# Fitting a nanobody to a helical patch on a putative quinol monooxygenase

Our target was a putative quinol monooxygenase from Aliamphritea, possibly just one domain of it. The site was mostly helical: one stretch ran from N18 to Y29, another from N69 to L81, with F70 and P71 in a loop. It offered plenty of hydrophobic surface, along with the charges of K73 and D74.

Target sequence: MAITRINQFQASSGNEENMQLFLLSLVPYISGSPGCISCEVLRNDDNPSQCIVLERWESKDAHRASVANFPQKDMHAAMVLFTTSPQGWYYSPVAEQAAI

Starting nanobody: QVQLVESGGGLVQAGGSLRLSCAVSGRTFGLYIIGWFRQAPGKEREFVAGISWILGLTYVADSAKGRFTISRDNAKNSVYLQMDSLKPEDTALYYCAARLGYRGRPPIFEEDYDYWGQGTQVTVSS

A model of the two together, with the target as the first chain:
Amino acid sequence: MAITRINQFQASSGNEENMQLFLLSLVPYISGSPGCISCEVLRNDDNPSQCIVLERWESKDAHRASVANFPQKDMHAAMVLFTTSPQGWYYSPVAEQAAI
Amino acid sequence: QVQLVESGGGLVQAGGSLRLSCAVSGRTFGLYIIGWFRQAPGKEREFVAGISWILGLTYVADSAKGRFTISRDNAKNSVYLQMDSLKPEDTALYYCAARLGYRGRPPIFEEDYDYWGQGTQVTVSS
């Protein structure tokens, strides 16, 4: 069953735009990974230093494989953009929600 | 759409130096890397150096290591290739190229680059 992954990011001082641009640069990799259904970068309109990456995956294993294959040098260098290590969780629908 | 305009090519004697510039304009959202490639007559185009747009990480081909330095100027949206100790085998048409986003492999593969400049000629006389 499809699973949602939400990753949360908090930009370090002065890096708000750089973080947004970096996260956007991840979208082709994430979207092109086996088992990725969709990927979107969202900004908190009330606090633009905060972003999420909203991802849909065929499975948790597909998401884990994508993370494992990402270039570690680039990920390590990107940590200067964030106040703390980014965190993320898997989400499932609570129930089917139909449109009217 | 990213636009790339190279400049700084020319004729130089062996042992000399030259600085190539790549002016980057347009929408750079998602831009991962700006790379320099070169193509000598009768040869395939090869990677020379690259710099990640946001993170400033650099990548330099073995043939250029120690002689070429890549840098960027955020205020001018430009990338520079400083070429020192030039040799006749450095003679080529030099291209600036932009790669959007990460692809899970090193940035040395030309087929991963989405936008290309028109090239600037570098000729190194013996």
């Amino acid at each position: 069953m499809a699973i949602t992954r939400i990753n949360q990011f908090q930009a370090s001082s002065g890096n708000e735009e750089n973080m947004q641009l970096f996260l956007l640069s991840l979208v082709p990799y994430i979207s092109g990974s086996p088992g990725c259904i969709s990927c979107e970068v969202l900004r908190n309109d009330d606090n633009p230093s905060q972003c999420i990456v909203l991802e849909r995956w065929e499975s948790k294993d597909a998401h884990r494989a994508s993370v494992a294959n990402f270039p570690q040098k680039d990920m390590h260098a990107a940590m200067v953009l964030f106040t703390t290590s980014p965190q993320g969780w898997y989400y499932s629908p609570v129930a089917e929600q139909a449109a009217i | 759409q990213v636009q790339l305009v190279e400049s700084g090519g020319g004729l130089v004697q062996a042992g000399g130096s030259l600085r190539l510039s790549c002016a980057v304009s347009g929408r750079t959202f998602g831009l991962y890397i700006i790379g320099w490639f070169r193509q000598a007559p009768g040869k395939e185009r090869e990677f020379v150096a690259g710099i990640s747009w946001i993170l400033g990480l650099t990548y330099v081909a073995d043939s250029a290591k120690g002689r070429f330095t890549i840098s960027r100027d955020n205020a001018k949206n430009s990338v520079y290739l400083q070429m020192d100790s030039l040799k006749p085998e450095d003679t080529a048409l030099y291209y600036c190229a932009a790669r959007l986003g990460y692809r899970g492999r090193p940035p040395i593969f030309e087929e991963d680059y989405d936008y290309w400049g028109q090239g600037t000629q570098v000729t190194v006389s013996s």

Every structure and binding effect here came from calculation, and none from experiment. Residues are numbered sequentially along each chain, without an antibody numbering scheme.

In the starting model, the nanobody's CDR2 laid I54, L55 and L57 against the helices, and its CDR3 set Y102 among the target's F22, L26, Y29 and F70. The binder's Y32, Y59 and Y102 all hydrogen-bonded to the target's D74. Each step changed three binder residues in the current lead, the best design up to then.

## CDR2 and the CDR3 aromatic

We began with I54F/L57S/Y102F, which was predicted to underperform the starting design by a wide margin. The binder's I54 had rested on the target's N18 and L21, L57 on K73, D74 and A77, and Y102 had offered its hydroxyl to D74. The variant removed that hydroxyl, shortened one hydrophobic side chain and enlarged another. It found no reliable docking position, so there were no new contacts to explain the loss.

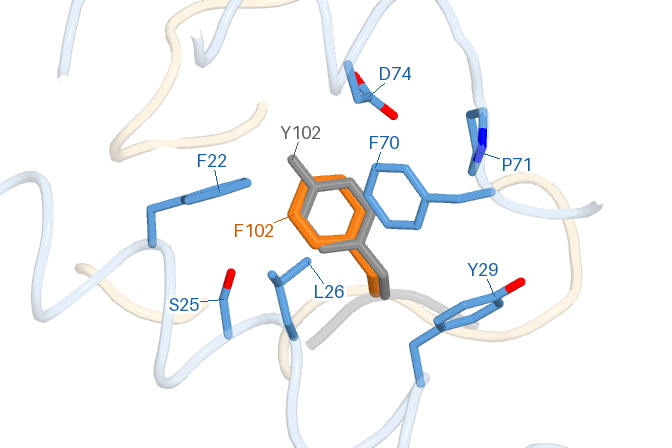
Y102F beside target F22, Y29, F70 and D74, with the old side chain gray, the new one orange and target residues blue. Each close-up shows one of several predicted models, with close polar atoms joined by dashes; the text follows the consensus of the predictions, so the two can differ.

The S52I/L57S/Y102F variant, in the second step, was expected to bind much more tightly, and it became the current lead. The binder's S52 had made no stable contact, whereas I52 packed against the target's D74. S57 traded leucine's packing for a hydrogen bond to that aspartate. F102 lost the hydroxyl bond but kept its packing and its backbone hydrogen bonds to the target's S25 and Y29.

Elsewhere, the binder's L31 settled onto the target's L21, L24 and S25, while Y32 let go of D74 and L55 of L81. Notice that the first two steps shared two changes. The gap between them therefore came from adding S52I, leaving out I54F, or both.

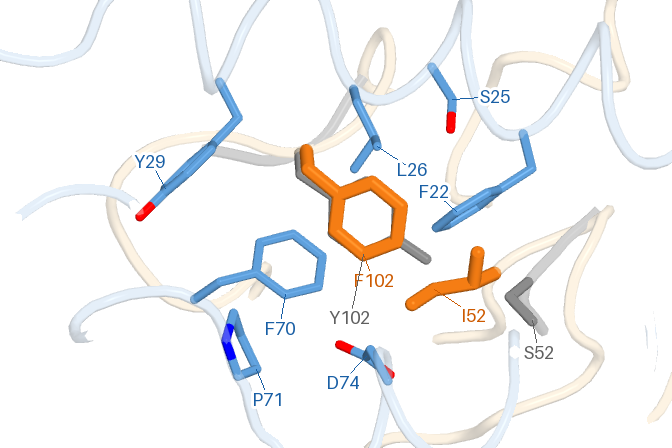
Y102F and S52I, with target F22, L26, Y29, F70 and D74.

Next, I54F/F102T/R103M was compared with the new lead, and its predicted binding was far worse. The binder's R103 had only grazed the target's P28 and Y29, but F102 had bridged both stretches of the site. A small, polar threonine probably could not cover that hydrophobic surface, although the complex was too uncertain to separate its effect from the other changes.

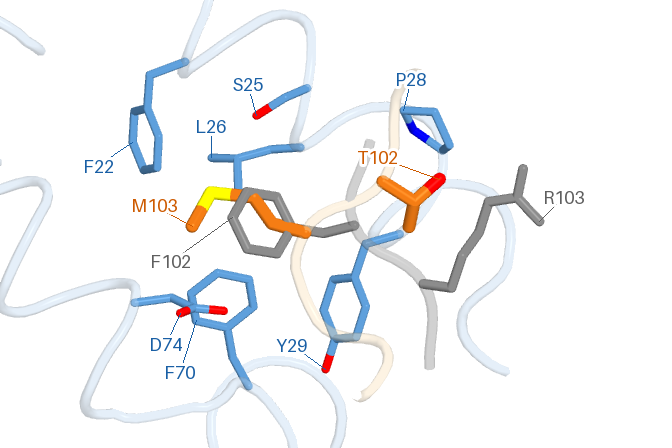
F102T and R103M near target F22, L26, P28, Y29 and F70.

The modelled interface for L55W/F102I/R103W was also far poorer than the current lead's, with no dependable placement. The binder's L55 had nestled against the target's F22, D74, A77 and A78, where tryptophan may have been too bulky. Isoleucine kept position 102 hydrophobic, but a branched chain is a poor imitation of a flat ring.

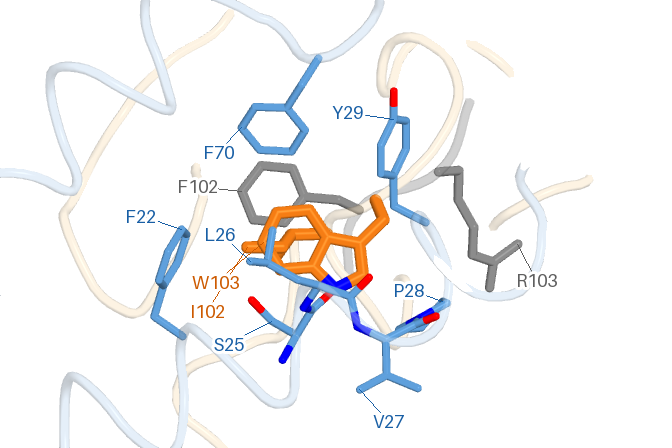
F102I and R103W, laid onto the earlier design's pose, with target F22, L26, P28, Y29 and F70.

For binding, L55N/Y59F/F102Y was predicted to be strongly detrimental. Asparagine put a polar amide where the binder's L55 had met a largely nonpolar surface, and F59 lacked the hydroxyl that Y59 had used to bond to the target's D74. Either could have hurt. No convincing complex emerged to show what the restored tyrosine at 102 did.

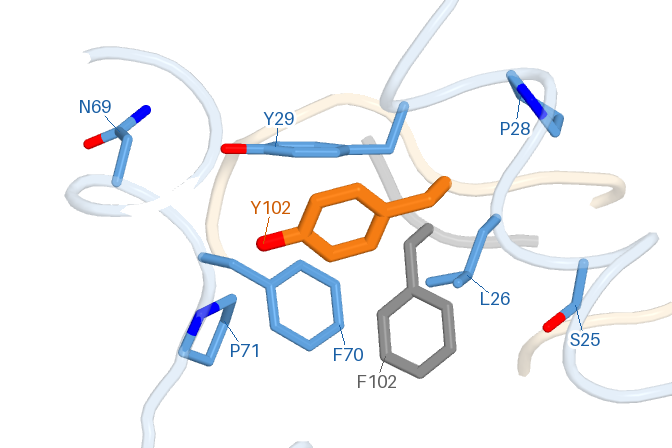
F102Y, laid onto the earlier design's pose, with target S25, L26, Y29, F70 and P71.

Then came L100I/F102Y/R103N, and the computed verdict was a clear loss. This time we had contacts to read. The binder's Y102 regained its hydrogen bond to the target's D74 and kept its backbone bonds, but stopped packing on F22 and S25. I100 lost leucine's contact with the target's P28, and N103 merely brushed Y29. The extra hydrogen bond apparently did not pay for the missing packing.

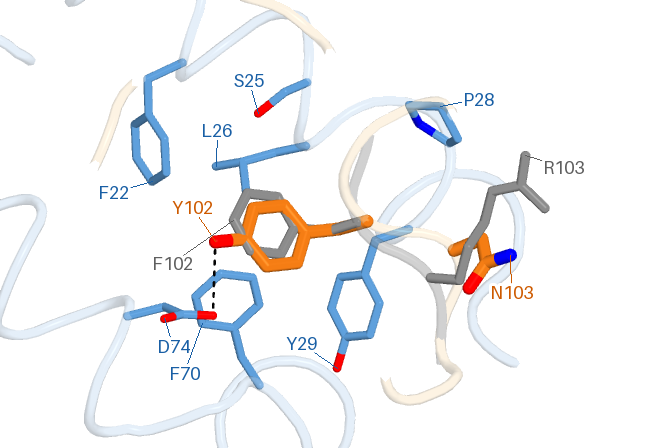
F102Y and R103N, with target F22, S25, P28, Y29 and D74.

## The tip of CDR2

The set I54L/L55Y/T58Q was predicted to fall far short of the current lead and could not be placed with confidence. The binder's I54 and L55 had sat side by side, both touching the target's F22. The alanines beneath L55 perhaps left room for leucine but too little for tyrosine. T58 had bonded to the target's K73 through its backbone, which glutamine could in principle also do.

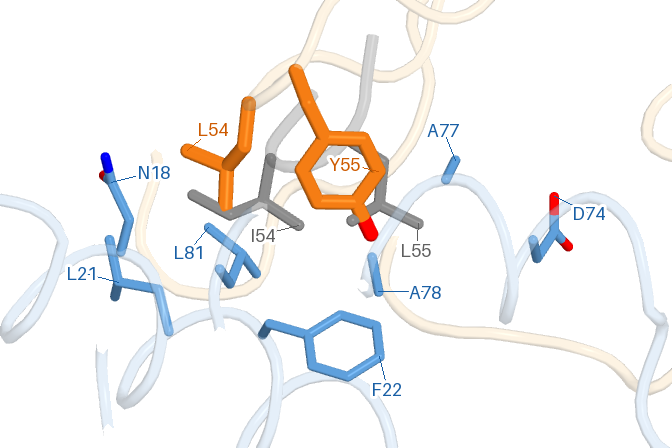
L55Y and I54L against target L21, F22, A77, A78 and L81.

Taken as a whole, the I54E/L55G/Y59H variant was expected to bind far less tightly. No trustworthy arrangement appeared, but the chemistry suggested why. Glutamate brought a charge to the target's L21 and F22, glycine removed the side chain that had covered A77 and A78, and histidine had less reach than tyrosine toward D74.

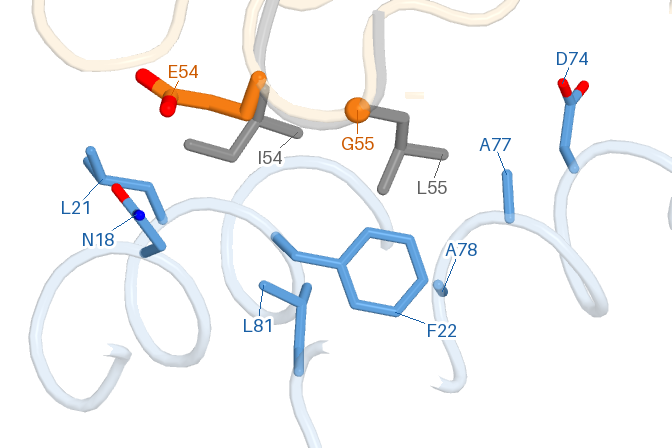
L55G and I54E, laid onto the earlier design's pose, with target L21, F22, A77 and A78.

When I54M/L55I/Y59W was assessed, its predicted binding was likewise far worse, and its position was unresolved. All three replacements could pack, so being hydrophobic was evidently not enough. Isoleucine branches closer to the backbone than leucine, which may have mattered at binder position 55, and tryptophan could not copy the geometry of Y59's bond to the target's D74.

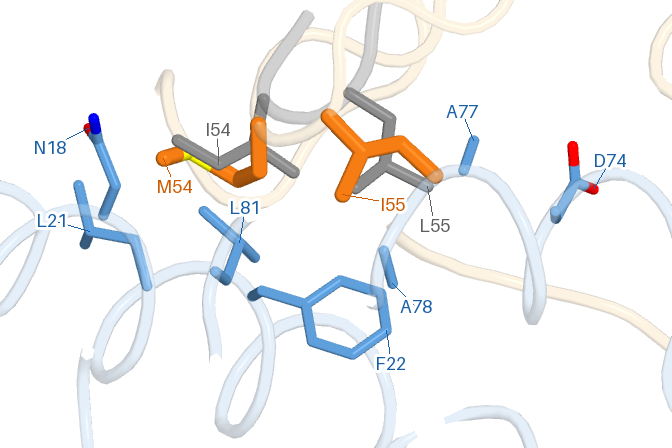
L55I and I54M beside target N18, L21, F22, A77 and A78.

The computed interface for L31I/I34V/I54V was much weaker than the lead's. In CDR1, L31 had lain on the target's L21, L24 and S25, while I34 had made no lasting contact. Valine at binder position 54 may have shortened the reach to the target's N18, L21 and F22. Still, these were mild changes, and with no settled complex the size of the loss went unexplained.

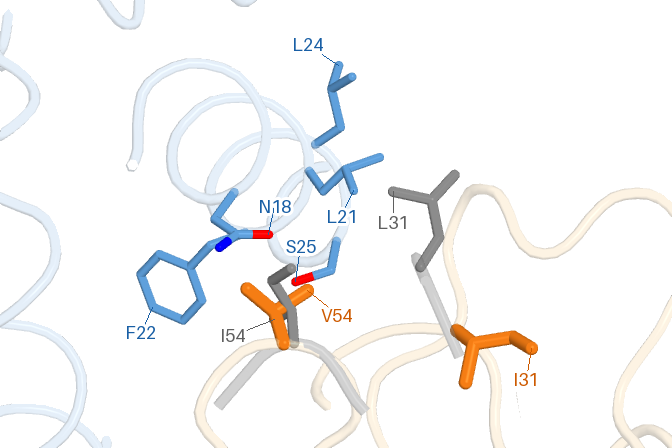
I54V and L31I along target N18, L21, F22, L24 and S25.

## Around the target's K73 and D74

The changes T58A/Y59W/L100F were predicted to harm binding severely, leaving the docking uncertain. The binder's Y59 had both packed on the target's K73 and D74 and hydrogen-bonded to D74, a double role that tryptophan probably filled poorly. We could not rule out the other two: alanine may have altered the backbone that bonded to K73, and phenylalanine may have crowded the target's P28.

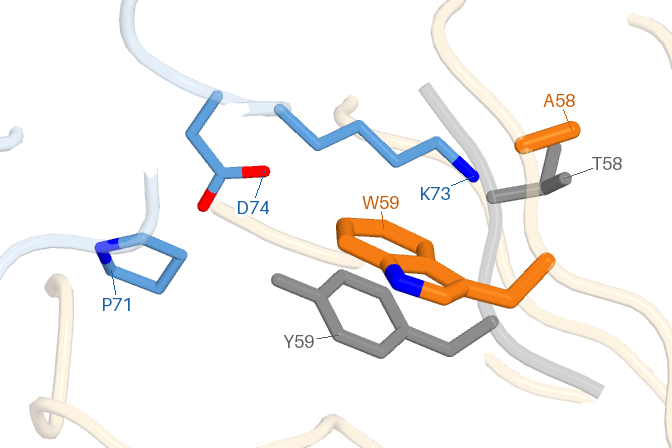
Y59W and T58A near target P71, K73 and D74.

For Y59R/G101K/R103K, the computed verdict was a heavy loss. You might expect the binder's R59 to pair with the target's D74, but the target's positive K73 lay right beside it. Lysine also added bulk and charge where the binder's G101 had only skimmed the target's S25. These remained guesses, since no credible bound structure was found.

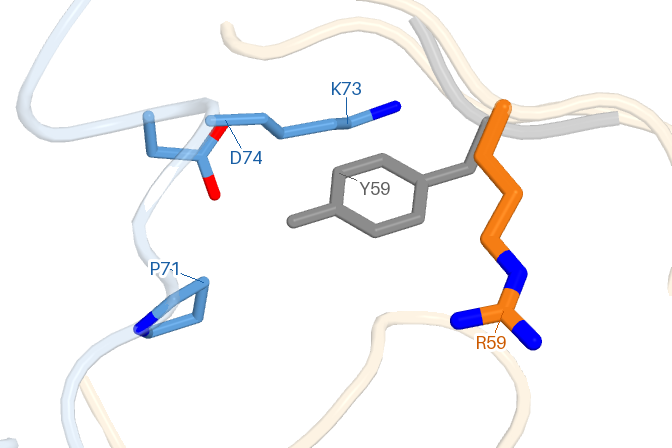
Y59R, laid onto the earlier design's pose, with target P71, K73 and D74.

## CDR1 and CDR2 across the helices

The set L31F/I52F/L55M was predicted to trail the current lead badly. It put rings where the binder's L31 had met the target's L21, L24 and S25, and where I52 had met D74. Those spaces may have been too tight, and flexible methionine may have fitted less well than L55. The model gave no firm placement to decide among these.

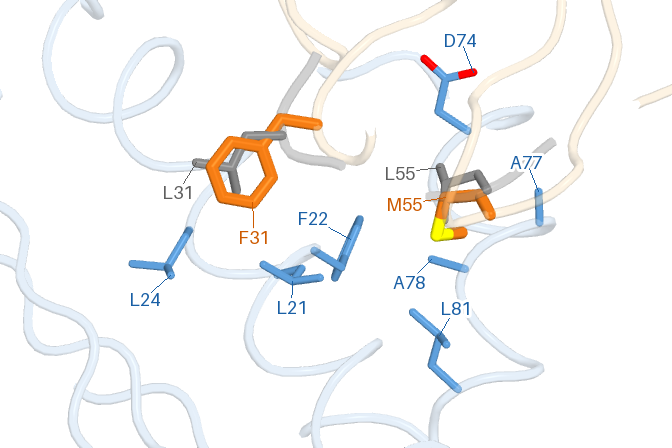
L55M and L31F, with target L21, F22, L24, A77 and A78.

The I54M/L55M/R103Y variant was expected to bind much more weakly, again without a well-defined complex. The binder's R103 had hardly engaged the target, so suspicion fell on the paired methionines. They replaced compact, branched side chains around the target's F22 with flexible ones that may cost more to hold in place.

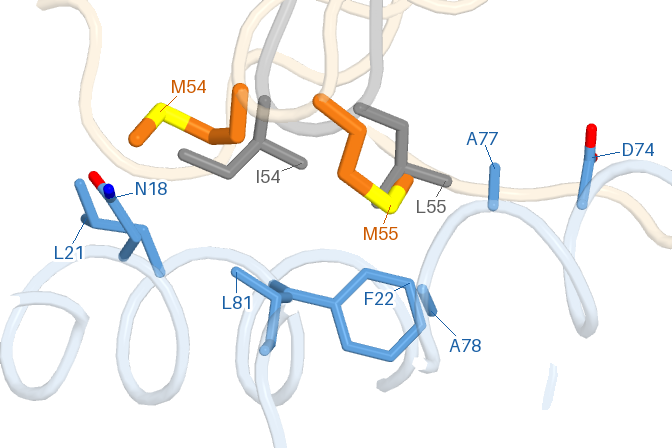
L55M and I54M over target L21, F22, A77, A78 and L81.

We then compared I33A/I54F/R99Q with the current lead. Its predicted binding was better, and it took over as the lead. The binder's F54 laid a larger surface on the same target residues that I54 had touched: N18, L21 and F22. Positions 33 and 99 made no persistent contact before or after, yet the interface shifted. The binder's L31 left the target, its F29 reached the target's L24, Y32 packed on F70, and L55 recovered L81.

Remember that I54F had appeared in two heavy predicted losses, so its value seemed to depend on its company. A33 and Q99 may have let the loops resettle, but no variant isolated any of the three changes.

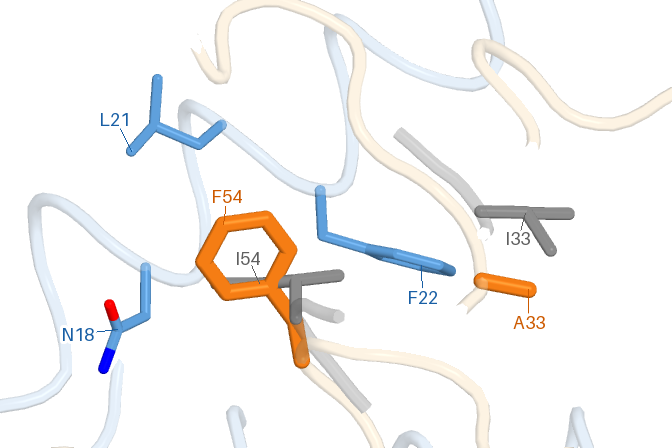
I54F and I33A, with target N18, L21 and F22.

The modelled interface for Y32H/F54N/L55V was far worse than that of this new lead. The binder's H32 gave up the target's F70 and instead packed on and hydrogen-bonded to S25. N54 kept L21 and F22 but lost N18, while V55 kept F22, A77 and A78 but lost D74 and L81. Once more, a new hydrogen bond seemed a poor exchange for lost packing.

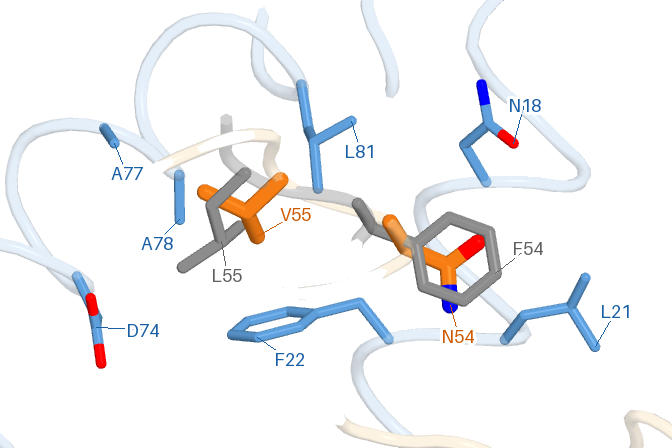
L55V and F54N facing target N18, F22, D74, A77 and L81.

## What the target asked of a binder

The best design came from step 15 and carried I33A/S52I/I54F/L57S/R99Q/Y102F. It was predicted to bind far better than the start, with a confidently modelled interface.

Final nanobody: QVQLVESGGGLVQAGGSLRLSCAVSGRTFGLYAIGWFRQAPGKEREFVAGIIWFLGSTYVADSAKGRFTISRDNAKNSVYLQMDSLKPEDTALYYCAAQLGFRGRPPIFEEDYDYWGQGTQVTVSS

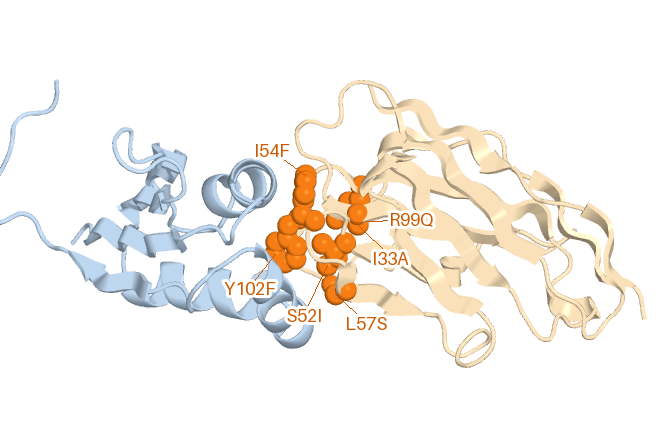
The whole final complex, with the target pale blue, the binder pale orange and the side chains that differ from the start as orange spheres.

The predictions favored broad hydrophobic coverage of the helices. At binder position 102 that meant an aromatic ring, phenylalanine in the best design, lying on the target's L26, Y29, F70 and P71 with a backbone bond to S25. Position 54 took isoleucine or, with suitable partners, phenylalanine over the target's N18, L21 and F22. Position 55 favored leucine, spanning the target's F22, A77, A78 and L81. The binder's F29, Y32 and P106 added packing around them.

Around the target's D74, the predictions favored packing from the binder's I52 and hydrogen bonds from S57 and Y59, with the backbone of T58 holding the target's K73.

They disfavored every variant that replaced L55 or Y59, removed the ring at 102, or put a polar or charged side chain at 54, and they did not reward hydrogen bonds gained at the expense of packing. Because the changes always came in threes, these preferences were inferences from combinations, and whether any of these designs really binds remained unknown.